# Minibinder contacts on a Micrococcaceae peroxiredoxin

A tryptophan, set in a loop with a phenylalanine and a histidine, marks this site on a Micrococcaceae peroxiredoxin. Further aromatic loop residues, an aspartate and a neighboring helix complete the surface. All structures and binding effects described here were computed, and none was measured.

Target sequence: MVTGSSLPAPAAGQHAPAFALSNQYGELIESSAMGEDAFFLVFYPFAFSAVCGSELEELQKIHSEFTAQGVRILGISVDHKFALRTYAEQIHCGFDLLADFWPHGAVAKRYGAFNLESGAATRNTFLIQGERIIDSFSSPIHQARAITRYRQALELLK

Starting 67-residue minibinder: DDDDDEDLKKFTKEEFAELKRISIDYHENYKETGNGEAAKEEFYRKFREFKKKRRARLKREKKKKKR

This is the structural model for those sequences.
Amino acid sequence: MVTGSSLPAPAAGQHAPAFALSNQYGELIESSAMGEDAFFLVFYPFAFSAVCGSELEELQKIHSEFTAQGVRILGISVDHKFALRTYAEQIHCGFDLLADFWPHGAVAKRYGAFNLESGAATRNTFLIQGERIIDSFSSPIHQARAITRYRQALELLK
Amino acid sequence: DDDDDEDLKKFTKEEFAELKRISIDYHENYKETGNGEAAKEEFYRKFREFKKKRRARLKREKKKKKR
């Protein structure tokens, strides 16, 4: 009996599903254009939720640790790019927020990060380099992912 | 296009509130109906109305500056 879970998430070592999505400014962000640059793909359910807001604000506070190592952060939700632009301005988010808006949640589904019951992304994070999953972690929908876990993932790129 | 106009100017507090409402409505409609096409159509209908109102405001402000 299926209870609304998405497909299994790709595991470390597996191919990272491709994506081409607009960020909050309408710029096309393509996974294929990243080359060997590493990035975090950070799924979250919705703009304007309390948990998502505090979580993304925490990531923004430490964003310089990531950029100092040449690592990008890409947030991704099912929101439209203008909702994401509004949200980024409200929380002073300086990293890209990708719009997995149409087809609704298509990228989240490929990453096993789509909740069929809620119609939104889960709280899965993938560290990706060279079109391969380097690390992944998640938290329950009501709980922010821990900053220390992001730092642990960064250590894997050494 | 209309995206360029929105990129050139900051949104007012009222415009932020309206965009937030439109986004929340989309997610509620999608969750309640499971009908992504209908939810998308309603989102764009509201969003087009939002853009019309914003463009009208920007025209009024431009006209005031030319006085």
């Amino acid at each position: 009996m299926v209870t609304g879970s998405s497909l299994p998430a790709p595991a470390a070592g597996q191919h990272a599903p491709a994506f081409a999505l607009s960020n909050q400014y309408g710029e096309l962000i393509e996974s294929s254009a990243m080359g060997e640059d590493a990035f975090f793909l950070v799924f979250y359910p919705f703009a304007f939720s309390a948990v998502c807001g505090s979580e993304l604000e925490e990531l923004q506070k430490i964003h310089s640790e990531f950029t100092a190592q040449g690592v990008r952060i890409l947030g991704i939700s099912v929101d439209h790019k203008f909702a994401l632009r509004t949200y980024a301005e409200q929380i002073h988010c300086g990293f890209d927020l990708l719009a997995d808006f149409w087809p609704h949640g298509a990228v989240a589904k490929r990453y096993g990060a789509f909740n069929l019951e809620s119609g939104a992304a889960t709280r899965n994070t993938f560290l990706i380099q060279g079109e391969r999953i380097i690390d992944s972690f998640s938290s329950p929908i009501h709980q922010a992912r821990a900053i220390t876990r992001y730092r642990q993932a960064l250590e894997l790129l050494k | 296009d209309d995206d360029d106009d929105e990129d050139l100017k900051k949104f007012t507090k009222e415009e932020f509130a309206e965009l937030k409402r439109i986004s929340i409505d989309y997610h509620e409609n999608y969750k309640e109906t499971g009908n992504g096409e209908a939810a998308k159509e309603e989102f764009y209908r509201k969003f087009r109305e939002f853009k019309k109102k914003r463009r009208a405001r920007l025209k009024r402000e431009k006209k005031k500056k030319k006085r």

The binder began as an N-terminal loop followed by two helices. In helix 1, its F16 lay against target T86 and its K20 against target F48. Its S23 and H27 hydrogen-bonded to target D79, while its Y26 and Y30 met target H104. In helix 2, binder E37 and K40 touched target W102, and binder F43, Y44 and F47 covered target H80, F101 and F82.

Every swap was made on the binder. Each trial was built on and compared with the current lead, initially the starting design.

## The faces of the two helices

In trial 1, E6P+F16L+H27Y lowered predicted binding relative to the current lead. Binder H27 had rested against target F46, V78 and D79 and hydrogen-bonded to the aspartate. A longer tyrosine may not have fitted there, but the variant could not be placed reliably, and the smaller residue at 16 or the loop proline could also have contributed.

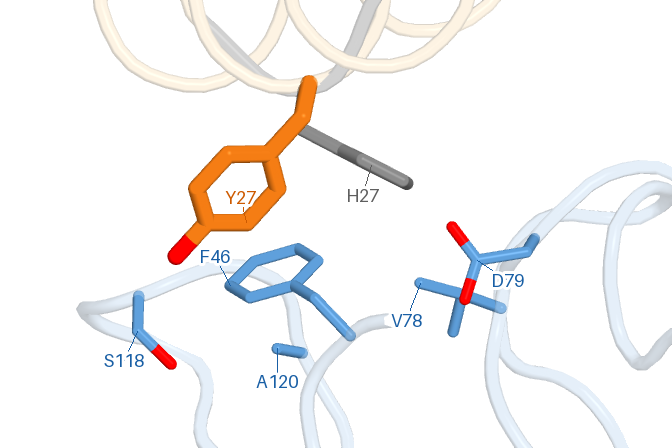
H27Y, with the variant laid onto the earlier pose, near target F46, V78 and D79; the old side chain is gray, the new one orange and the target's residues blue. Here and below, any dashes link polar atoms that lie close in one sampled model; the text follows the consensus of the predictions, so the two can differ.

In trial 2, F43I+F47I presumably made the binder inferior to the current lead. Binder F43 had contacted target H80 and F101, and binder F47 had contacted target F82. The variant's position was uncertain, but isoleucine is shorter and branches near the backbone, so the pair plausibly covered these target rings less well.

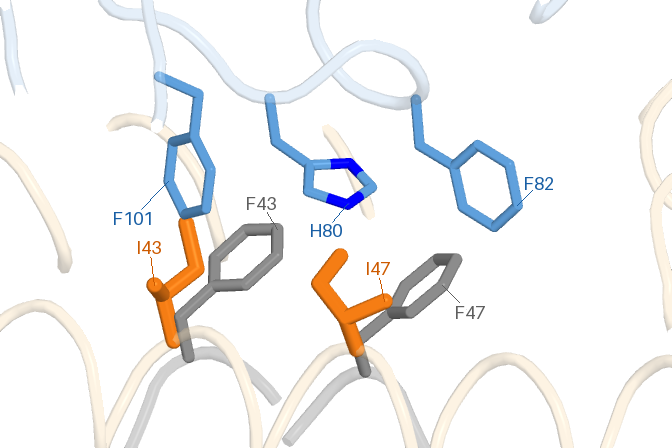
F43I+F47I beside target H80, F82 and F101.

With D3E+K31P+E37K+K40R, the trial 3 design likely ranked below the current lead as a binder. Binder E37 and K40 had both lain against target W102, with K40 also reaching target F101. No dependable arrangement emerged. Proline at 31 could have distorted helix 1, and the charge reversal at 37 put two positive side chains one turn apart.

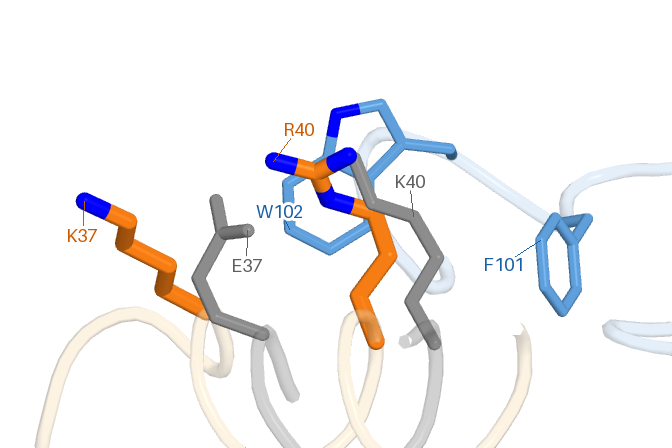
K40R+E37K beside target F101 and W102.

Predicted affinity decreased after D7P+Y30G in trial 4, and the binding geometry was unresolved. Binder D7 had made no stable contact, whereas binder Y30 had covered target H104 and G119. Glycine removed that ring and tends to loosen a helix, making it the likelier cause, although it was not tested alone.

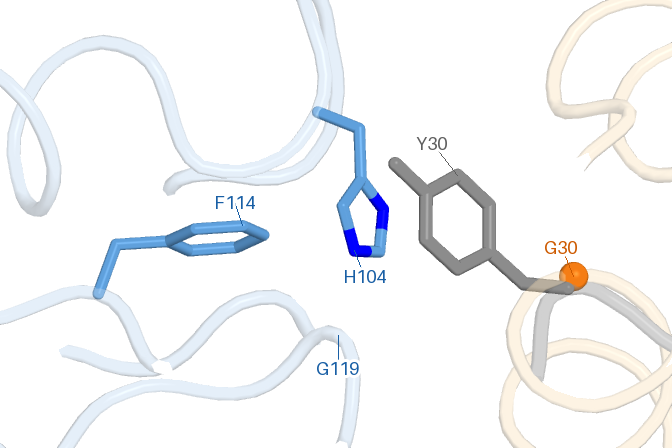
Y30G, with the variant laid onto the earlier pose, near target H104, F114 and G119.

## The N-terminal loop and the tryptophan edge

Trial 5, E6D+D7G, came out as a neutral change in predicted binding. Binder position 6 lost its faint contact with target R85, while the new G7 formed a backbone hydrogen bond to that arginine. The added bond brought no evident net benefit, and the swaps were not kept.

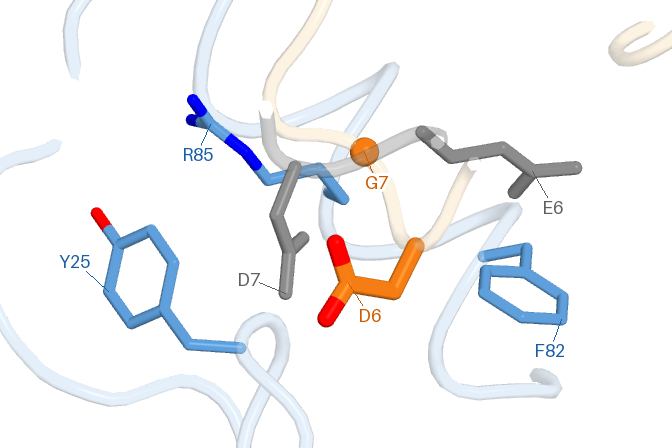
D7G+E6D near target Y25, F82 and R85.

In trial 6, E6Q+K40Y brought computed binding down from the current lead's level. Binder E6 had only grazed target R85, while binder K40 had lain along target F101 and W102. A rigid tyrosine may have followed those rings less easily than a flexible lysine, though the model gave no firm placement to check this against.

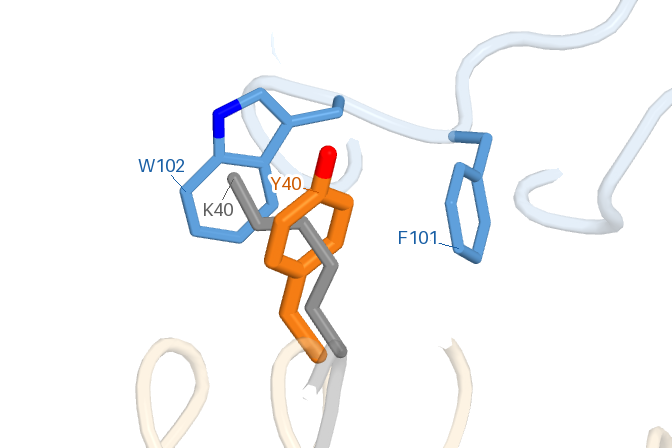
K40Y beside target F101 and W102.

For binding the target, E6Y+F11Y+Y26S+H27Y presumably left the trial 7 design far inferior to the current lead. Binder E6 and F11 had been marginal contacts, but binder Y26 had touched target F101 and H104 and hydrogen-bonded to the latter. Serine was probably too short to do either, and the neighboring binder H27, a partner of target D79, was replaced too. The variant had no trustworthy fit.

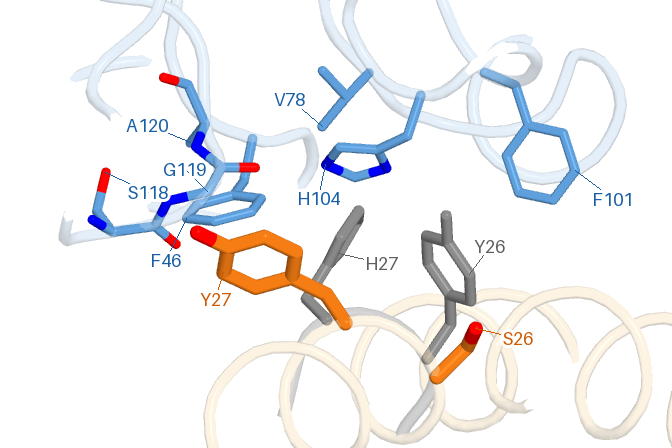
H27Y+Y26S, with the variant laid onto the earlier pose, near target F46, V78, F101 and H104.

With D3W+G36I in trial 8, the binder likely ranked alongside the current lead. Binder W3 reached target Y25, K81 and F82, where the aspartate had held nothing steadily. Binder I36 met target W102 and H104, where glycine had only brushed W102. The binder also gained backbone hydrogen bonds from D7 and L8 to target R85, and contact between its S23 and target F48. However, its H27 lost packing against target V78 and D79, which may have offset the gains. Neither swap was retained.

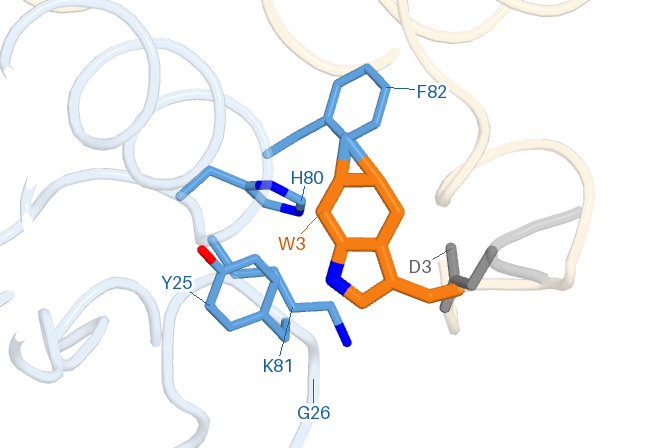
D3W beside target Y25, K81 and F82.

Expected affinity fell with E6W+F16H+K40I+Y44W in trial 9, and the variant's docking was ambiguous. Binder Y44 had hydrogen-bonded to target H80 and lain against both H80 and F101, a space tryptophan may have overfilled. The swaps also put a more polar ring by target T86 and a shorter chain by target W102, so the cause remained open.

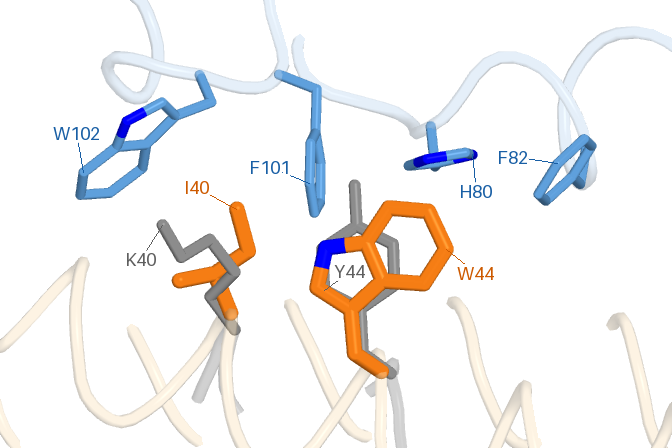
K40I+Y44W near target H80, F101 and W102.

Trial 10, G36D+K40E, amounted to a predicted setback, with no convincing bound structure. Binder G36 and K40 had both bordered target W102. Placing carboxylates there, next to the binder's own E37, plausibly created repulsion within the helix and a poor surface for an aromatic partner.

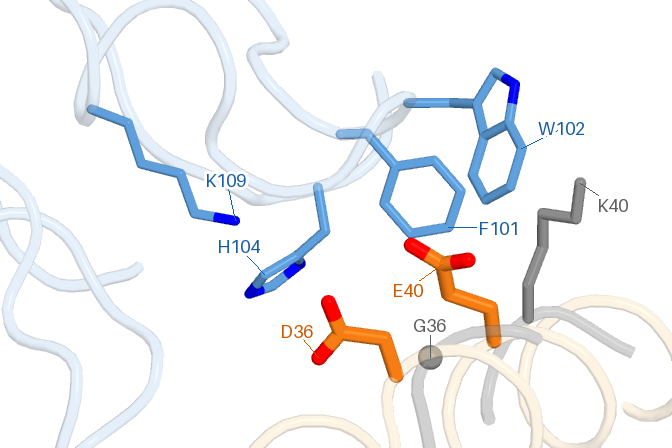
K40E+G36D near target F101, W102 and H104.

## Contacts with the target helix and the aromatic loops

In trial 11, F16Y+E37Q+F43L+Y44H left predicted binding flat against the current lead. Binder Y16 still met target T86, Q37 still met target W102, and L43 still met target H80 and F101. Binder H44 kept target F101 but lost its packing and hydrogen bond with target H80, which binder F47 now touched. Binder H27 lost contact with target V78. These positions appeared to tolerate moderate changes, but the set was not adopted.

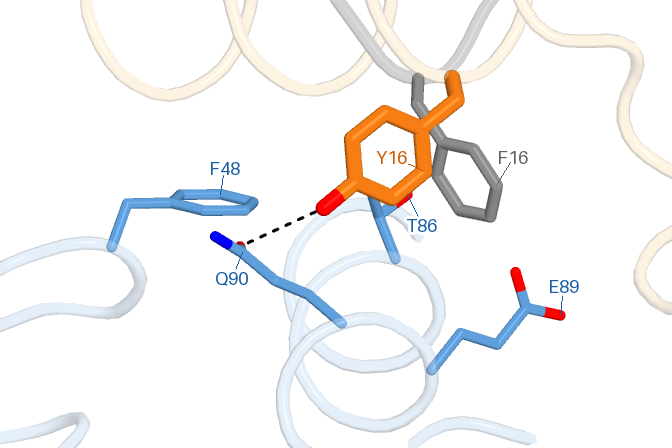
F16Y near target F48, T86, E89 and Q90.

In trial 12, D3I+F16D+K20N+Y26L presumably produced a binder far inferior to the current lead. Binder D3 had been free, but F16, K20 and Y26 had contacted target T86, F48 and the F101/H104 pair, respectively. All of their replacements were shorter, and leucine could not hydrogen-bond to target H104. Helix 1 may have lost support along its length, though no reliable complex was obtained.

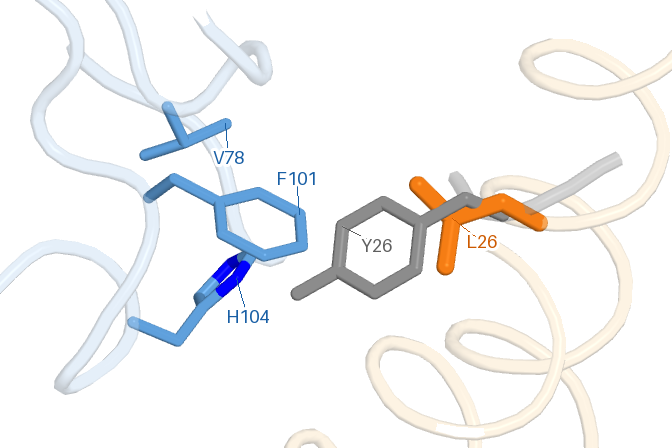
Y26L, with the variant laid onto the earlier pose, near target V78, F101 and H104.

With F16M+K40R, the trial 13 design likely ranked above the current lead as a binder. Binder M16 stayed on target T86, and binder R40 kept target W102 while giving up F101. Binder L8 gained contact with target Y25 and a backbone hydrogen bond to target R85, while binder Y44 lost packing on target H80. Flexible methionine may have settled better against the target helix, and arginine's flat end suits an indole ring, but their contributions were not separated. Arginine had also appeared in trial 3, whose loss may therefore have come from its other swaps. This design became the current lead.

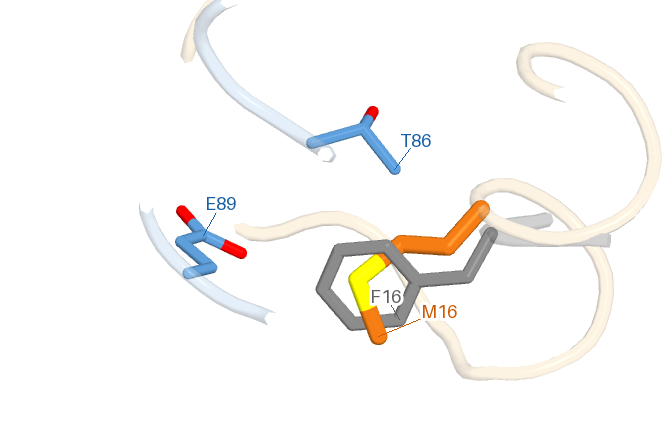
F16M beside target T86 and E89.

Predicted affinity dropped sharply after E37R+R40T+F43W+F47I in trial 14. Binder R37 no longer held target W102, although T40 still touched it. Binder W43 kept target H80 and F101, but I47 only skimmed target H80 and F82, which phenylalanine had covered. The binder shifted, bringing its S23 onto target F48 and its K51 onto target F82 while its H27 left target V78. Poorer coverage along helix 2 probably outweighed the new contacts.

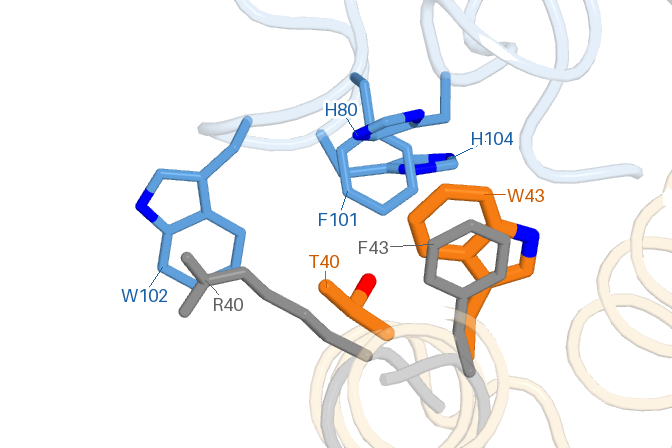
F43W+R40T near target H80, F101, W102 and H104.

Trial 15, L8I+K20N+E37Y+R40Y, was a large predicted setback, and the variant's orientation was undetermined. Binder L8 had nestled against target Y25, F82 and R85, binder K20 against target F48, and binder E37 and R40 against target W102. Asparagine may have lacked lysine's reach, and paired tyrosines may have crowded the tryptophan, but no single cause could be assigned.

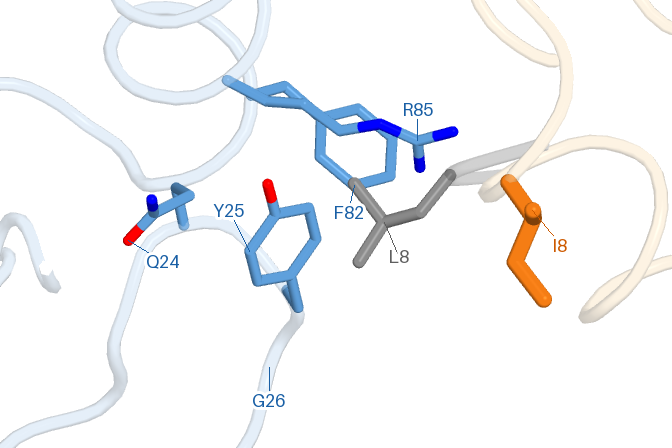
L8I near target Y25, F82 and R85.

In trial 16, D7E+M16Q+Y26F+R40Q sent computed binding far below the current lead's. Binder F26 still touched target H104 but lost the hydrogen bond to it and the contact with target F101. Binder Q40 moved from target W102 to H104, and binder E37 also left W102. Binder Q16 stayed on target T86, and E7 traded target F82 for a backbone hydrogen bond to target R85. Binder L8 and H27 lost target Y25 and V78, respectively. Losing the tyrosine hydroxyl and uncovering the tryptophan were both plausible causes.

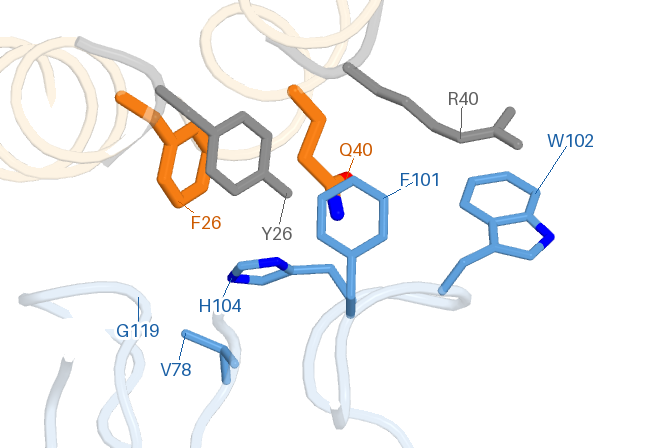
Y26F+R40Q near target F101, W102 and H104.

## The margins around target F82, R85 and W102

In trial 17, L19M+G36P+K65R+R67Q presumably made the binder superior to the current lead. Binder L19 had touched target F82, and the longer M19 reached target A83 and T86 as well. Binder P36 rested on target W102, which glycine had only brushed, and proline is often well tolerated near the start of a helix. Binder K9 gained a backbone hydrogen bond to target R85, and binder S23 met target F48. Positions 65 and 67 stayed clear of the target, so the swaps at 19 and 36 were the likelier contributors. The whole set was carried forward.

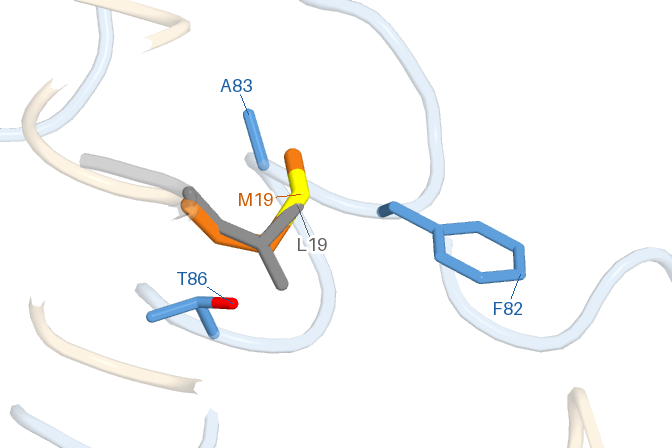
L19M beside target F82, A83 and T86.

With K20H+P36L+E37R in trial 18, the binder likely ranked far below the current lead. Binder H20 kept target F48, but L36 moved from target W102 to H104, and R37 lost the hold on W102 that glutamate had provided. As in trial 14, arginine at 37 failed to engage the tryptophan, and here it may also have repelled binder R40.

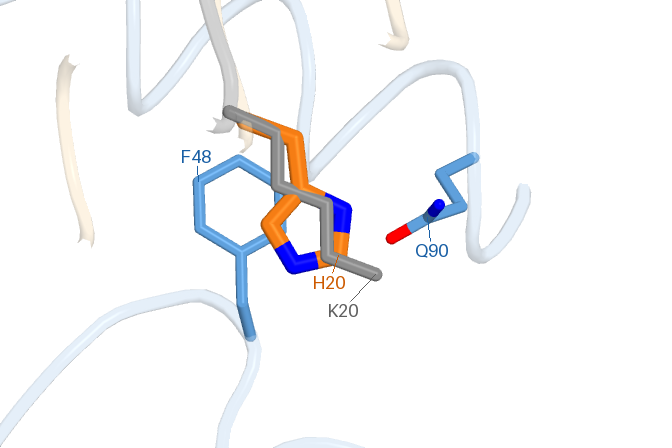
K20H near target F48 and Q90.

Predicted affinity increased following D3Q+K10P+R54F in trial 19. Binder Q3, like the aspartate before it, made no lasting contact. Binder K10 had grazed target R85 and E89, and P10 grazed only R85. Binder R54 had sat near the like-charged target R85, whereas F54 was uncharged and did not engage the target. New packing at these positions did not explain the gain, but less repulsion near R85 or a stiffer loop might have. This design became the current lead.

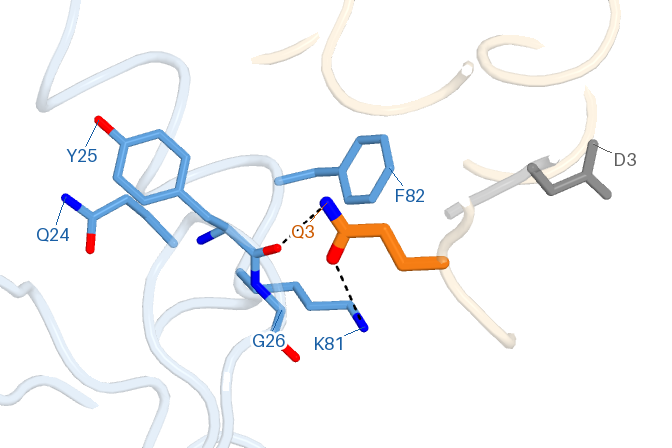
D3Q, with the old binder laid onto the new pose, near target Y25, K81 and F82.

## The assembled interface

The best design came from trial 19 and carried D3Q+K10P+F16M+L19M+G36P+K40R+R54F+K65R+R67Q. Its predicted binding was far better than the starting design's, and its interface was modelled with confidence.

Final sequence: DDQDDEDLKPFTKEEMAEMKRISIDYHENYKETGNPEAAREEFYRKFREFKKKFRARLKREKKKRKQ

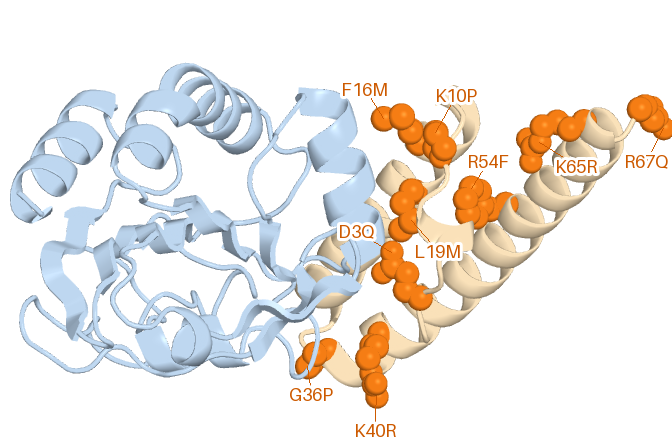
The whole final complex, with the target pale blue, the binder pale orange and the side chains that differ from the start shown as orange spheres.

Because swaps always came in groups, the preferences at single positions remained inferences. On helix 1, the predictions favored keeping binder S23 and H27 as hydrogen-bond partners for target D79, Y26 for target F101 and H104, and Y30 over target H104 and G119. They also favored a long chain at binder 20 against target F48, and flexible, nonpolar methionines at 16 and 19 against target F82, T86, E89 and Q90.

On helix 2, the predictions favored covering target W102 with binder P36, E37 and R40, and meeting target H80, F82 and F101 with rings at binder 43, 44 and 47. Leucine at 43 and histidine at 44 appeared tolerable in one combination. The best design's loop offered backbone hydrogen bonds from residues 7 to 9 to target R85, with binder L8 against target Y25 and binder F11 against target F82 and R85.

The predictions argued against replacing binder Y26, H27 or Y30 with the residues tried, and against isoleucine at 47, positive charge at 37, asparagine at 20, and short, acidic or tyrosine side chains at 40. More tentatively, they favored keeping the binder's positive charges away from target R85.